Interviewer: The target is an Activator of Hsp90 ATPase 1 family protein: MNVTSEAKAADLGREIVLVRDIDAPRDVVFSLWTEPKHLLHWWGPHNCSAPSVSVDLREGGAWRHCILGPDGKEYWSRGTYLEISPPERLVFTFAWENEDGKPGHEMHVTIELEERGEGTHLLFRKRELPSDVEFKLQSGGWAEALEKVVAYAEAQAKGRNR

The starting nanobody, numbered sequentially along the chain, is: EVQLQESGGGLVQAGGSLRLSCAASGSISSFNYMGWYRQAPGKQREVVAVITNSGTALYVDSVKGRFTISRDNAKNTVYLQMNSLKPEDTAVYYCNVGLPFIFQGKEWGKGTLVTVSS

Computed backbone of the complex, before any changes:
């Protein structure tokens, strides 16, 4: 009997799906998601910075990143890497930290990179958004973050040619 | 700093209505959202509704069709019209200002209690 699975399937929540074509090779784009020096550059939406990132890049390894908002406050998120398949696929869990520092509602992020000529077709998926509010707000925030990823990846690729 | 003052709570019978208000002041120009959150006894604080600076309103499923969020940008004030109230809506209601990726800020007011009796 699979009653628990059906209930969780009904409560899986919304899924954010964002697509970007990037004029940079997949190894460059993949490195932006996995290397701290790059994460420090782009992590977070517009008008935010990332003063601290932490990556243990292995299956089961933890990550924890800070967003410093324009209000001068720190917003922490964390998770665990589930699949690391360079240069094409990265899967990790994601949770915002509650006020007590413990992780809140857990979500899953999948990054898929397909070769598209000399560039990359990026598919970003984030599932288990628990409400329409969180779905819409996080969709907007990730859209802004991915604009930063595209710009930074393209700049990194040009720097490699020099 | 941001200061938030909620008002308009009270005791109401099921099926009734209340209108909440929240004035935000201080360093608020950098936020993209105002919103209402609630905390029932023994539960975590949860989002109820948010409204963007451009006026887009979003609601959680449990309040859609019953609650209406609105804002007066000139006064930095957000409102929550709550109709068809149910005992399950009983909670302390808080307002907050937030950012796109981060839907709530760190500063909270004292809240306003809404009690819905059956």
């Amino acid at each position: 009997m699979n009653v628990t699975s059906e209930a969780k399937a009904a409560d899986l929540g919304r899924e954010i799906v964002l697509v970007r074509d990037i004029d940079a090779p997949r190894d460059v784009v993949f490195s932006l998601w996995t290397e701290p020096k790059h994460l420090l550059h782009w992590w977070g939406p517009h008008n935010c910075s990332a003063p601290s990132v932490s990556v243990d890049l292995r299956e089961g390894g933890a990550w924890r990143h800070c967003i410093l908002g324009p209000d001068g406050k720190e917003y922490w998120s964390r998770g665990t890497y589930l699949e690391i398949s360079p240069p094409e696929r990265l899967v990790f869990t994601f949770a915002w930290e509650n006020e007590d520092g413990k992780p809140g509602h857990e979500m899953h992020v999948t990054i898929e990179l397909e070769e598209r000529g000399e560039g990359t077709h990026l598919l970003f998926r984030k599932r288990e958004l628990p409400s329409d509010v969180e779905f819409k707000l996080q969709s907007g925030g990730w859209a802004e973050a991915l604009e930063k990823v595209v710009a930074y990846a393209e700049a990194q690729a040009k720097g490699r040619n020099r | 700093e941001v200061q938030l003052q909620e008002s308009g709570g009270g005791l109401v019978q099921a099926g009734g209505s209340l209108r909440l208000s929240c004035a935000a002041s201080g360093s608020i120009s950098s936020f993209n959202y105002m919103g209402w959150y609630r905390q029932a006894p023994g539960k975590q604080r949860e989002v109820v509704a948010v409204i963007t600076n451009s006026g887009t309103a979003l609601y959680v499923d449990s309040v859609k069709g019953r609650f209406t969020i609105s804002r007066d940008n000139a006064k930095n004030t957000v409102y929550l019209q709550m109709n068809s109230l149910k005992p399950e809506d009983t909670a302390v209601y808080y307002c907050n200002v937030g950012l796109p990726f981060i839907f709530q800020g760190k500063e909270w007011g004292k809240g306003t209690l809404v009690t819905v009796s059956s």

Designer: All structures and effects discussed here come from a structural model, so they are plausible predictions that no measurement has confirmed.

Interviewer: The first design is F101G. In the binder's CDR3 loop, Phe101 lies against the target's Gly44, Pro45, Ile67, Trp96, Gly141 and Trp142. What happens without the ring?

Designer: The design is predicted to bind better and becomes the reference, our basis for comparison. Gly101 only grazes the target's Trp96, Leu137, Gln138 and Gly141. Despite its many contacts, the ring may have crowded the site, and glycine may let the loop settle.

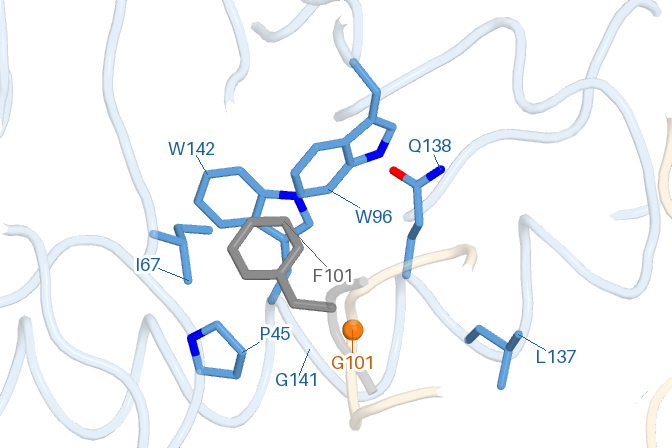
F101G near the target's Pro45, Trp96 and Gly141, with the old side chain gray, the new one orange and target residues blue. The close-ups each come from a single predicted structure, whose polar contacts are dashed; only those that persist from model to model count as bonds in the text.

Interviewer: What about S30M/G101I? Ser30, in CDR1, rests against the target's Pro70, while Gly101 makes only those light contacts.

Designer: This pair is predicted to bind worse. Met30 meets the target's Asp71 instead, and Ile101 reaches Pro45 and Gly141. Bulk at 101 may again hinder the loop, but either swap could be responsible.

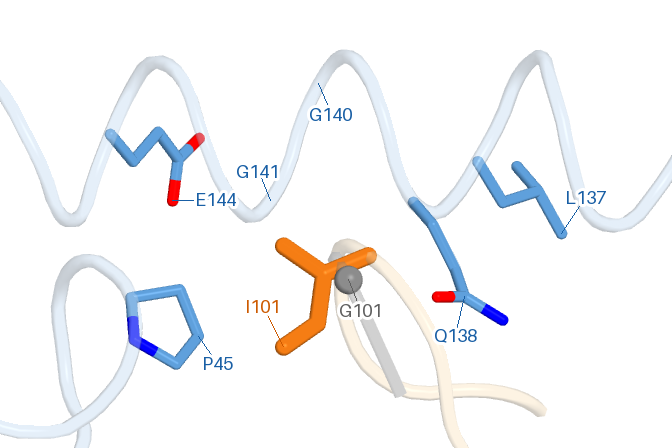
G101I beside the target's Pro45 and Gly141.

Interviewer: F103K replaces a CDR3 ring lying against the target's Glu134. How does a positive charge fare there?

Designer: It is predicted to bind worse. Lys103 hardly reaches Glu134 and forms no salt bridge with it. The ring's broad surface probably suits this spot better than a flexible, charged chain.

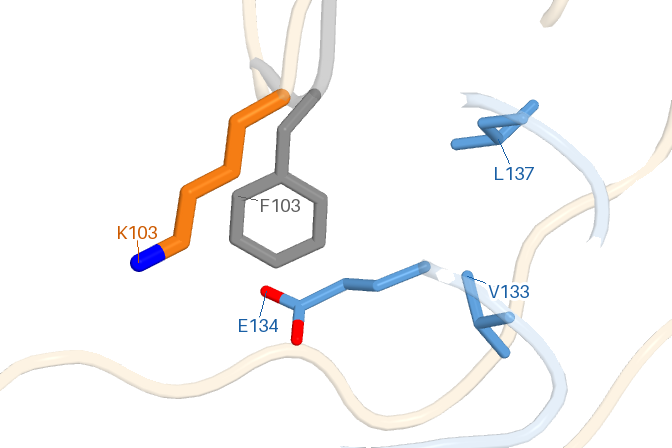
F103K near the target's Val133, Glu134 and Leu137.

Interviewer: Take L58H/G101R. Leu58, in CDR2, touches the target's Val133 and Lys136, and Gly101 skims the helix around Gly141.

Designer: The model predicts far worse binding. His58 keeps the same partners, and Arg101 touches the target's Gly141 and forms a salt bridge with Glu144. But the binder shifts, and its Ser30, Phe31 and Tyr33 lose their contacts. Accommodating arginine may cost more than the bridge repays, though histidine could contribute.

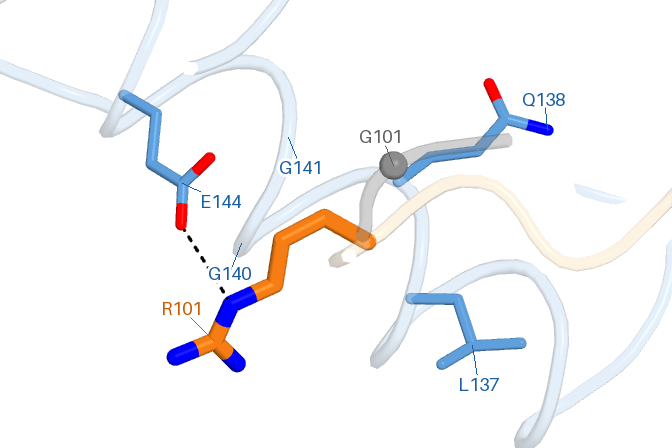
G101R near the target's Gly141 and Glu144.

Interviewer: In CDR1, Phe31 leans on the target's Asp71. What does F31M do?

Designer: That design is predicted to bind worse. Met31 just brushes Asp71, although the binder's Lys106 gains a backbone hydrogen bond to the target's Tyr75. A rigid ring may cover this target loop more steadily.

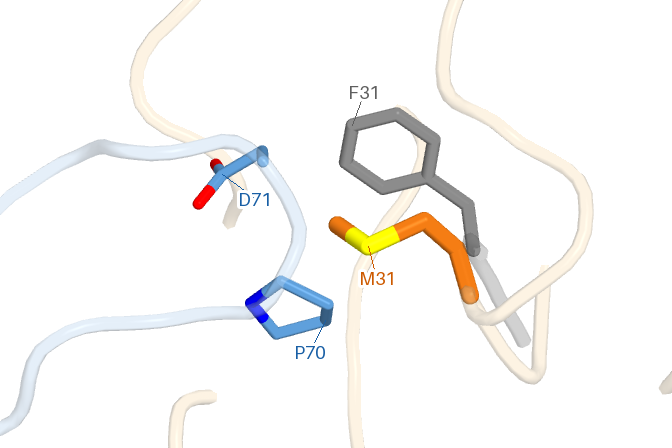
F31M beside the target's Pro70 and Asp71.

Interviewer: And G101S, where glycine lightly touches the target's Trp96 and neighboring helix?

Designer: It is predicted to bind about the same, so the reference keeps glycine. Ser101 meets the target's Pro45. The binder's Ser30 and Tyr33 lose contacts, but its Phe31 moves to the target's Pro70, and its Ser29 and Asn32 engage Asp71. Serine seems small enough to be tolerated.

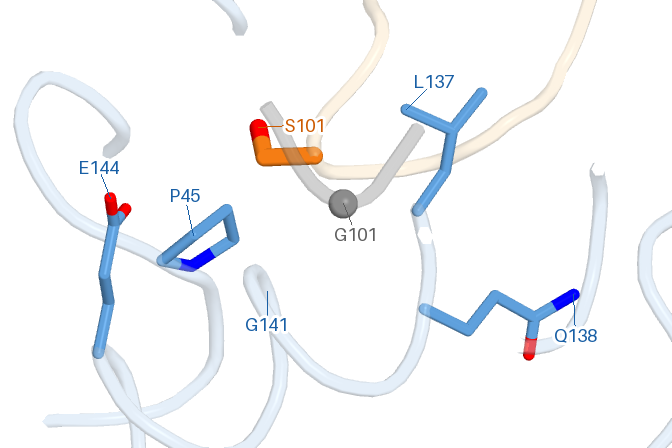
G101S near the target's Pro45 and Gly141.

Interviewer: L99W/G105F enlarges two CDR3 residues. Leu99 sits against the target's Pro70 and Tyr75, and Gly105 grazes Tyr75.

Designer: Together they are predicted to bind far worse. Trp99 adds the target's Asp71, which the binder's Phe31 loses, and Phe105 scarcely touches the target's Glu99. The binder's Ile102 and Gln104 gain contacts too, suggesting that added bulk rearranges the loop, though neither swap is isolated.

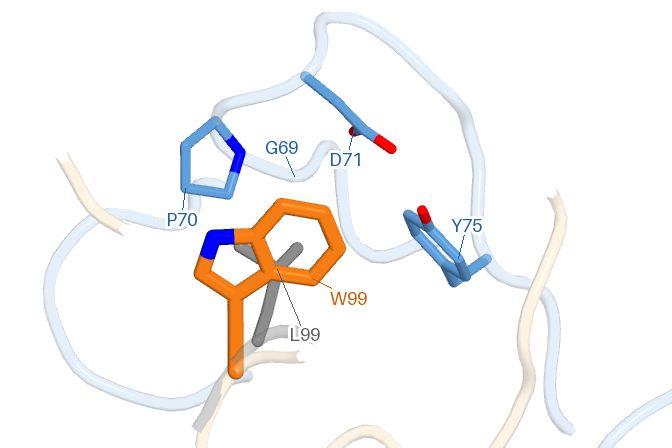
L99W among the target's Pro70, Asp71 and Tyr75.

Interviewer: Y33F removes the hydroxyl from a CDR1 tyrosine that touches the target's Leu137. Does that matter?

Designer: The design is predicted to bind worse. Phe33 still touches Leu137, while elsewhere the binder's Asp61 loses its salt bridge with the target's Arg14. The local contacts don't explain this result.

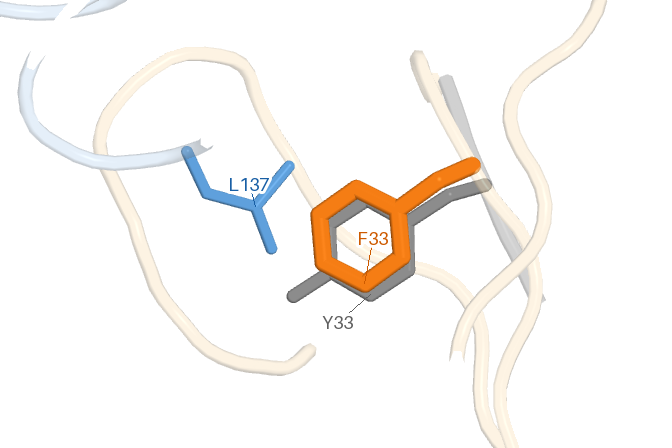
Y33F beside the target's Leu137.

Interviewer: Consider P100I. This CDR3 proline makes only glancing contact with the target's Pro45, Gly141 and Glu144.

Designer: Isoleucine is predicted to bind better, and this becomes the reference. Ile100 lies against the target's Gly140, and the binder's Phe103 gains contact with the target's Trp96. A glycine leaves a helix surface exposed, which isoleucine can plausibly cover. Removing proline may also free the loop's backbone.

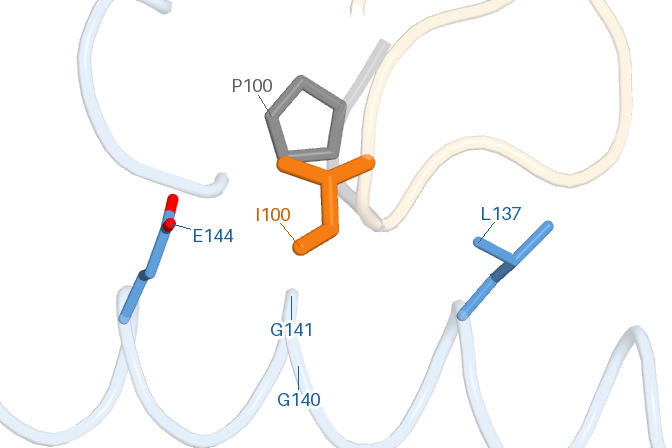
P100I along the target's Leu137, Gly140 and Gly141.

Interviewer: How about T52L/I102F? Thr52, in CDR2, has no lasting target contact, while Ile102, in CDR3, touches the target's Ile67, Tyr75 and Trp96.

Designer: The pair is predicted to bind better, so both swaps enter the reference. Leu52 brushes the target's Lys136 and Leu137. Phe102 keeps isoleucine's partners and adds Pro45, and the binder's Leu99 gains the target's Asp71. The ring may fill this hydrophobic pocket more fully, but this design alone cannot divide the credit.

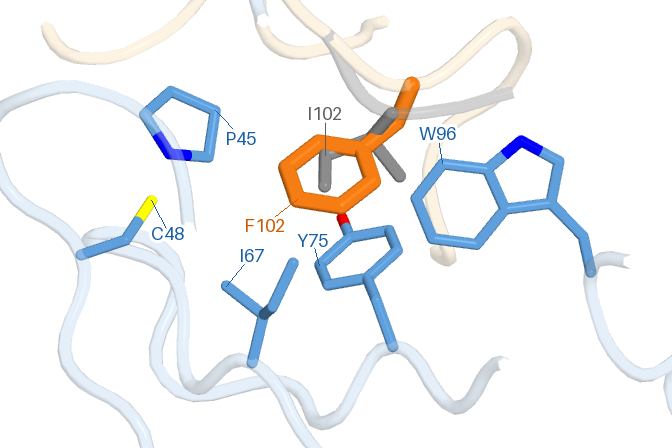
I102F among the target's Pro45, Ile67, Tyr75 and Trp96.

Interviewer: Y33G/F103G removes two rings. Tyr33 contacts the target's Leu137, and Phe103 now contacts Trp96 and Glu134.

Designer: The result is predicted to bind far worse. Gly33 makes no stable contact, and Gly103 merely skims the target's Glu134 and Leu137. The binder's framework Trp108 also loses its hydrogen bond to the target's Glu99. Lost aromatic surface is the likely cost, in unknown shares.

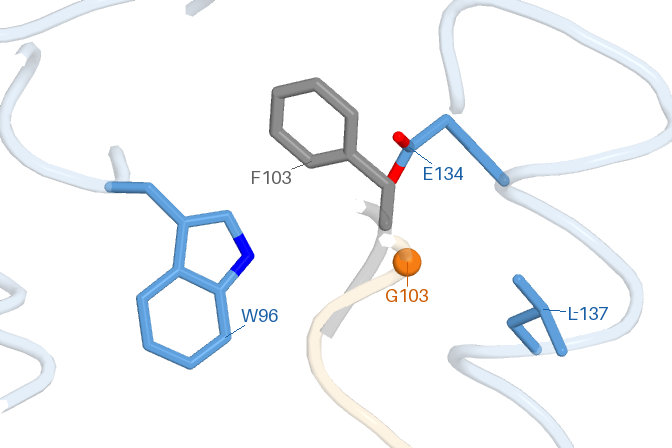
F103G near the target's Trp96, Glu134 and Leu137.

Interviewer: Gln104, in CDR3, is only faintly in touch with the target's Tyr75. What follows from Q104L?

Designer: That swap is predicted to bind far worse. Leu104 contacts the target's Leu137, and its neighbors change partners: the binder's Phe102 leaves the target's Tyr75, Ile100 leaves Gly140, and Phe103 reaches Pro45 and Cys48. Burying a new hydrophobic side chain may pull the loop out of register.

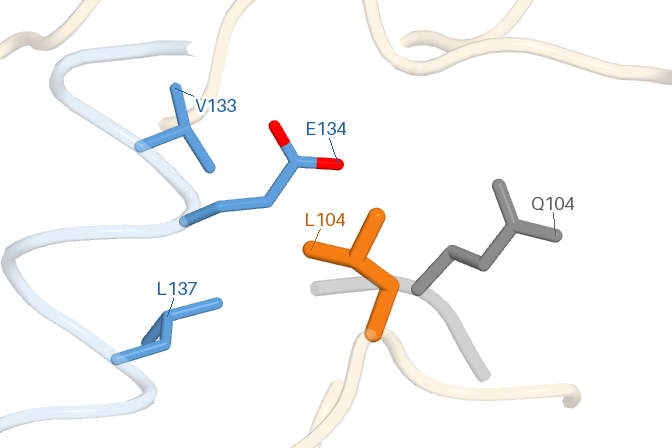
Q104L near the target's Val133, Glu134 and Leu137.

Interviewer: Both swaps in I100V/K106R are in CDR3. Ile100 now covers the target's Leu137 and Gly140. Lys106 lies along the target's Lys73 and Tyr75 and hydrogen bonds to the Glu74 backbone.

Designer: This design is predicted to bind worse. Val100 and Arg106 retain all those contacts, and arginine adds the target's Glu99. The contacts offer no clear explanation, and either swap could be the cause.

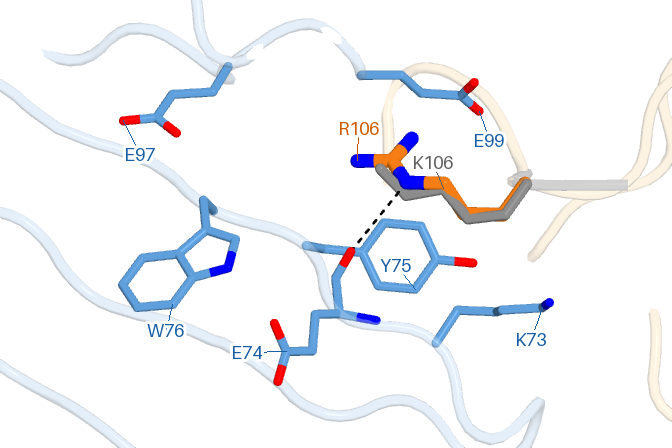
K106R beside the target's Lys73, Glu74, Tyr75 and Glu99.

Interviewer: And Y59L/I100F? Tyr59, in CDR2, grazes the target's Asp132 and Val133, while Ile100 spans Leu137 and Gly140.

Designer: The prediction is for worse binding. Leu59 brushes only Val133, and Phe100 keeps Leu137 but loses Gly140. A ring may fit this helix face less closely than isoleucine, though losing the tyrosine could also matter.

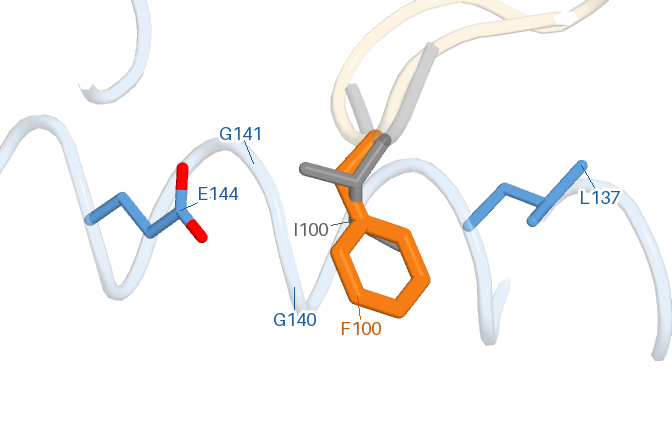
I100F near the target's Leu137 and Gly140.

Interviewer: F102I restores isoleucine while keeping Leu52. Phe102 sits among the target's Pro45, Ile67, Tyr75 and Trp96.

Designer: The reversal is predicted to bind worse. Ile102 holds only Tyr75, and the binder's Leu99 loses the target's Asp71. This isolates a benefit from Phe102, probably through fuller occupation of the pocket.

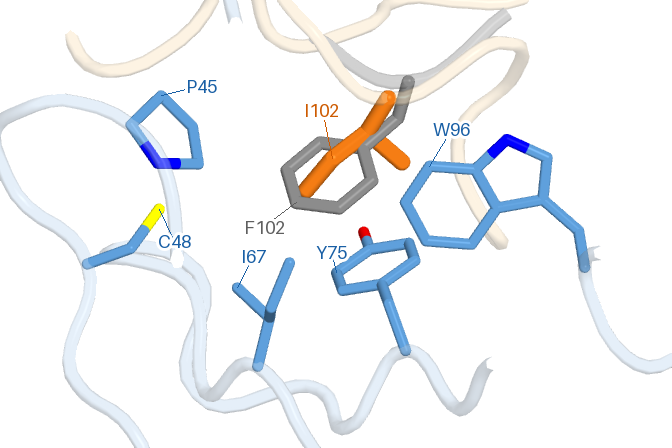
F102I near the target's Pro45, Ile67, Tyr75 and Trp96.

Interviewer: What does F102W do in that same pocket, where phenylalanine spans the target's Pro45, Ile67, Tyr75 and Trp96?

Designer: Tryptophan is predicted to bind far worse. It leaves Tyr75 and reaches the target's Gly44, Gln138, Gly141 and Trp142, while the binder's Phe103 trades the target's Glu134 for Ile67 and Tyr75. Trp102 occupies much the same site as the original Phe101, and its size may displace the loop.

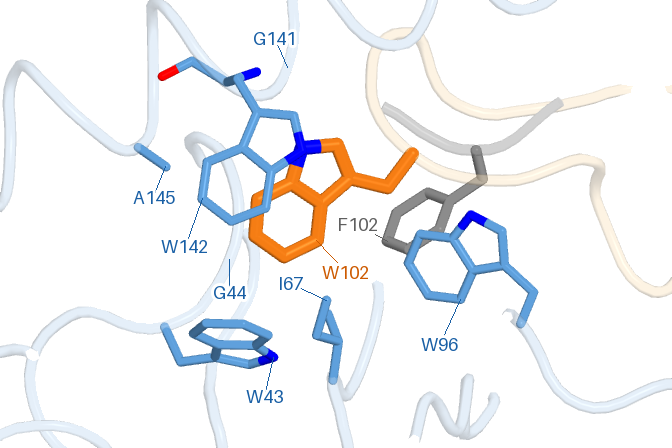
F102W among the target's Gly44, Trp96, Gly141 and Trp142.

Interviewer: Take L99V/K106V. Leu99 touches the target's Pro70, Asp71 and Tyr75, and Lys106 contacts its Lys73, Glu74 and Tyr75.

Designer: With both shortened, the design is predicted to bind far worse. Val99 retains only Pro70. Val106 touches Asp71 and Tyr75 and makes a backbone hydrogen bond to Lys73, but loses Glu74. The binder's Glu107 also loses its salt bridge with the target's Lys73, and Trp108 its bond to Glu99. Reach probably matters at one or both positions.

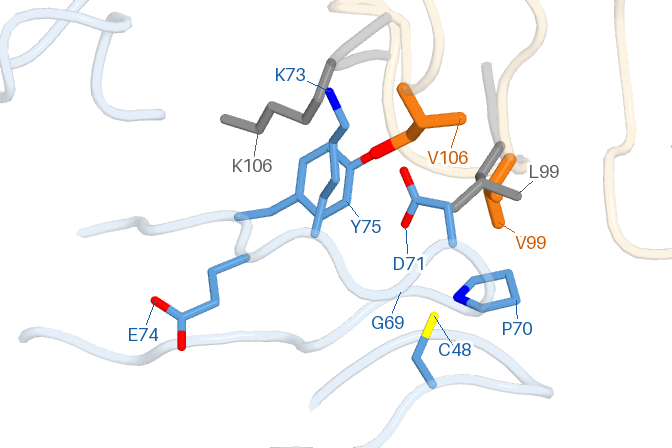
K106V and L99V near the target's Pro70, Asp71, Lys73 and Tyr75.

Interviewer: What about F31L/F102I? Phe31 rests on the target's Asp71, and Phe102 fills the pocket beside Tyr75 and Trp96.

Designer: This combination is predicted to bind far worse. Leu31 hardly meets Asp71. Ile102 keeps the pocket contacts this time, but the binder's Leu99 loses the target's Asp71 and Ile100 loses Gly140. The drop exceeds that of F102I alone, suggesting that losing the Phe31 ring adds a cost.

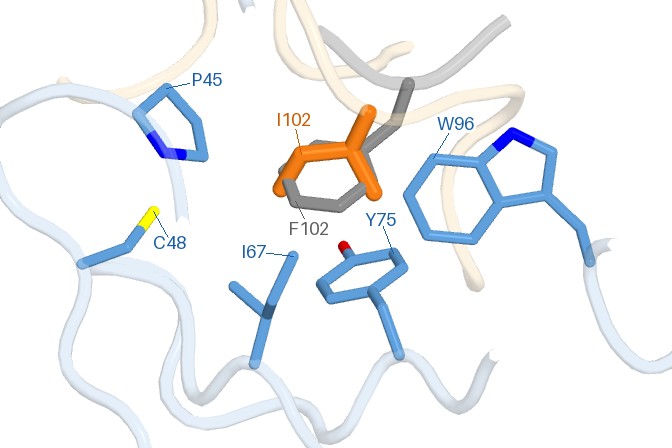
F102I beside the target's Ile67, Tyr75 and Trp96.

Interviewer: Which design comes out best overall?

Designer: The one carrying T52L/P100I/F101G/I102F, which is predicted to bind far better than the start, with a confidently modelled interface. Its sequence is: EVQLQESGGGLVQAGGSLRLSCAASGSISSFNYMGWYRQAPGKQREVVAVILNSGTALYVDSVKGRFTISRDNAKNTVYLQMNSLKPEDTAVYYCNVGLIGFFQGKEWGKGTLVTVSS

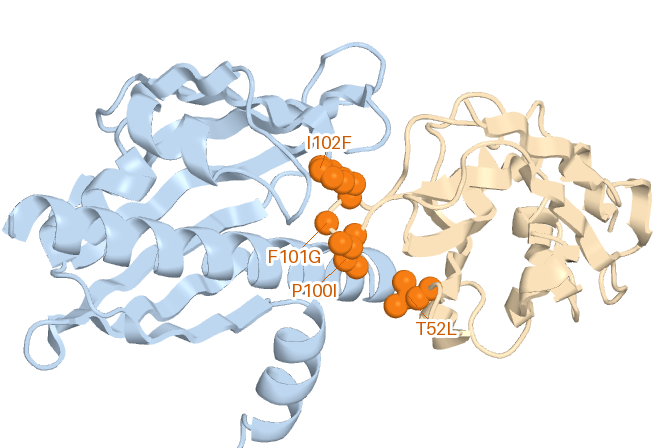
The final complex, with the target pale blue, the binder pale orange and side chains that differ from the start as orange spheres.

Interviewer: So what does this target want from a binder?

Designer: The predictions favor a CDR3 with closely matched side chain sizes. Binder position 102 suits phenylalanine, in the pocket formed by the target's Pro45, Ile67, Tyr75 and Trp96. Position 101 suits a tiny residue, and the final Gly101 makes a backbone hydrogen bond with the target's Leu137. Isoleucine at 100 covers the target's Leu137 and Gly140. The binder's aromatic Phe31, Tyr33 and Phe103 appear worth keeping, as do Leu99 and Lys106, although those two change only in paired swaps.

Around this core, the binder's Val47, Val50 and Leu58 cover the target's Val133. Its Arg45, Asp61, Lys64 and Glu107 form salt bridges with the target's Glu99, Arg14, Asp132 and Lys73, respectively, though no swap tests these bridges directly.

The predictions argue against bulk at binder position 101, tryptophan at 102, lysine at 103 and leucine at 104. They favor swaps that improve the fit while preserving neighboring contacts, since a new contact that rearranges the loop often comes with worse predicted binding.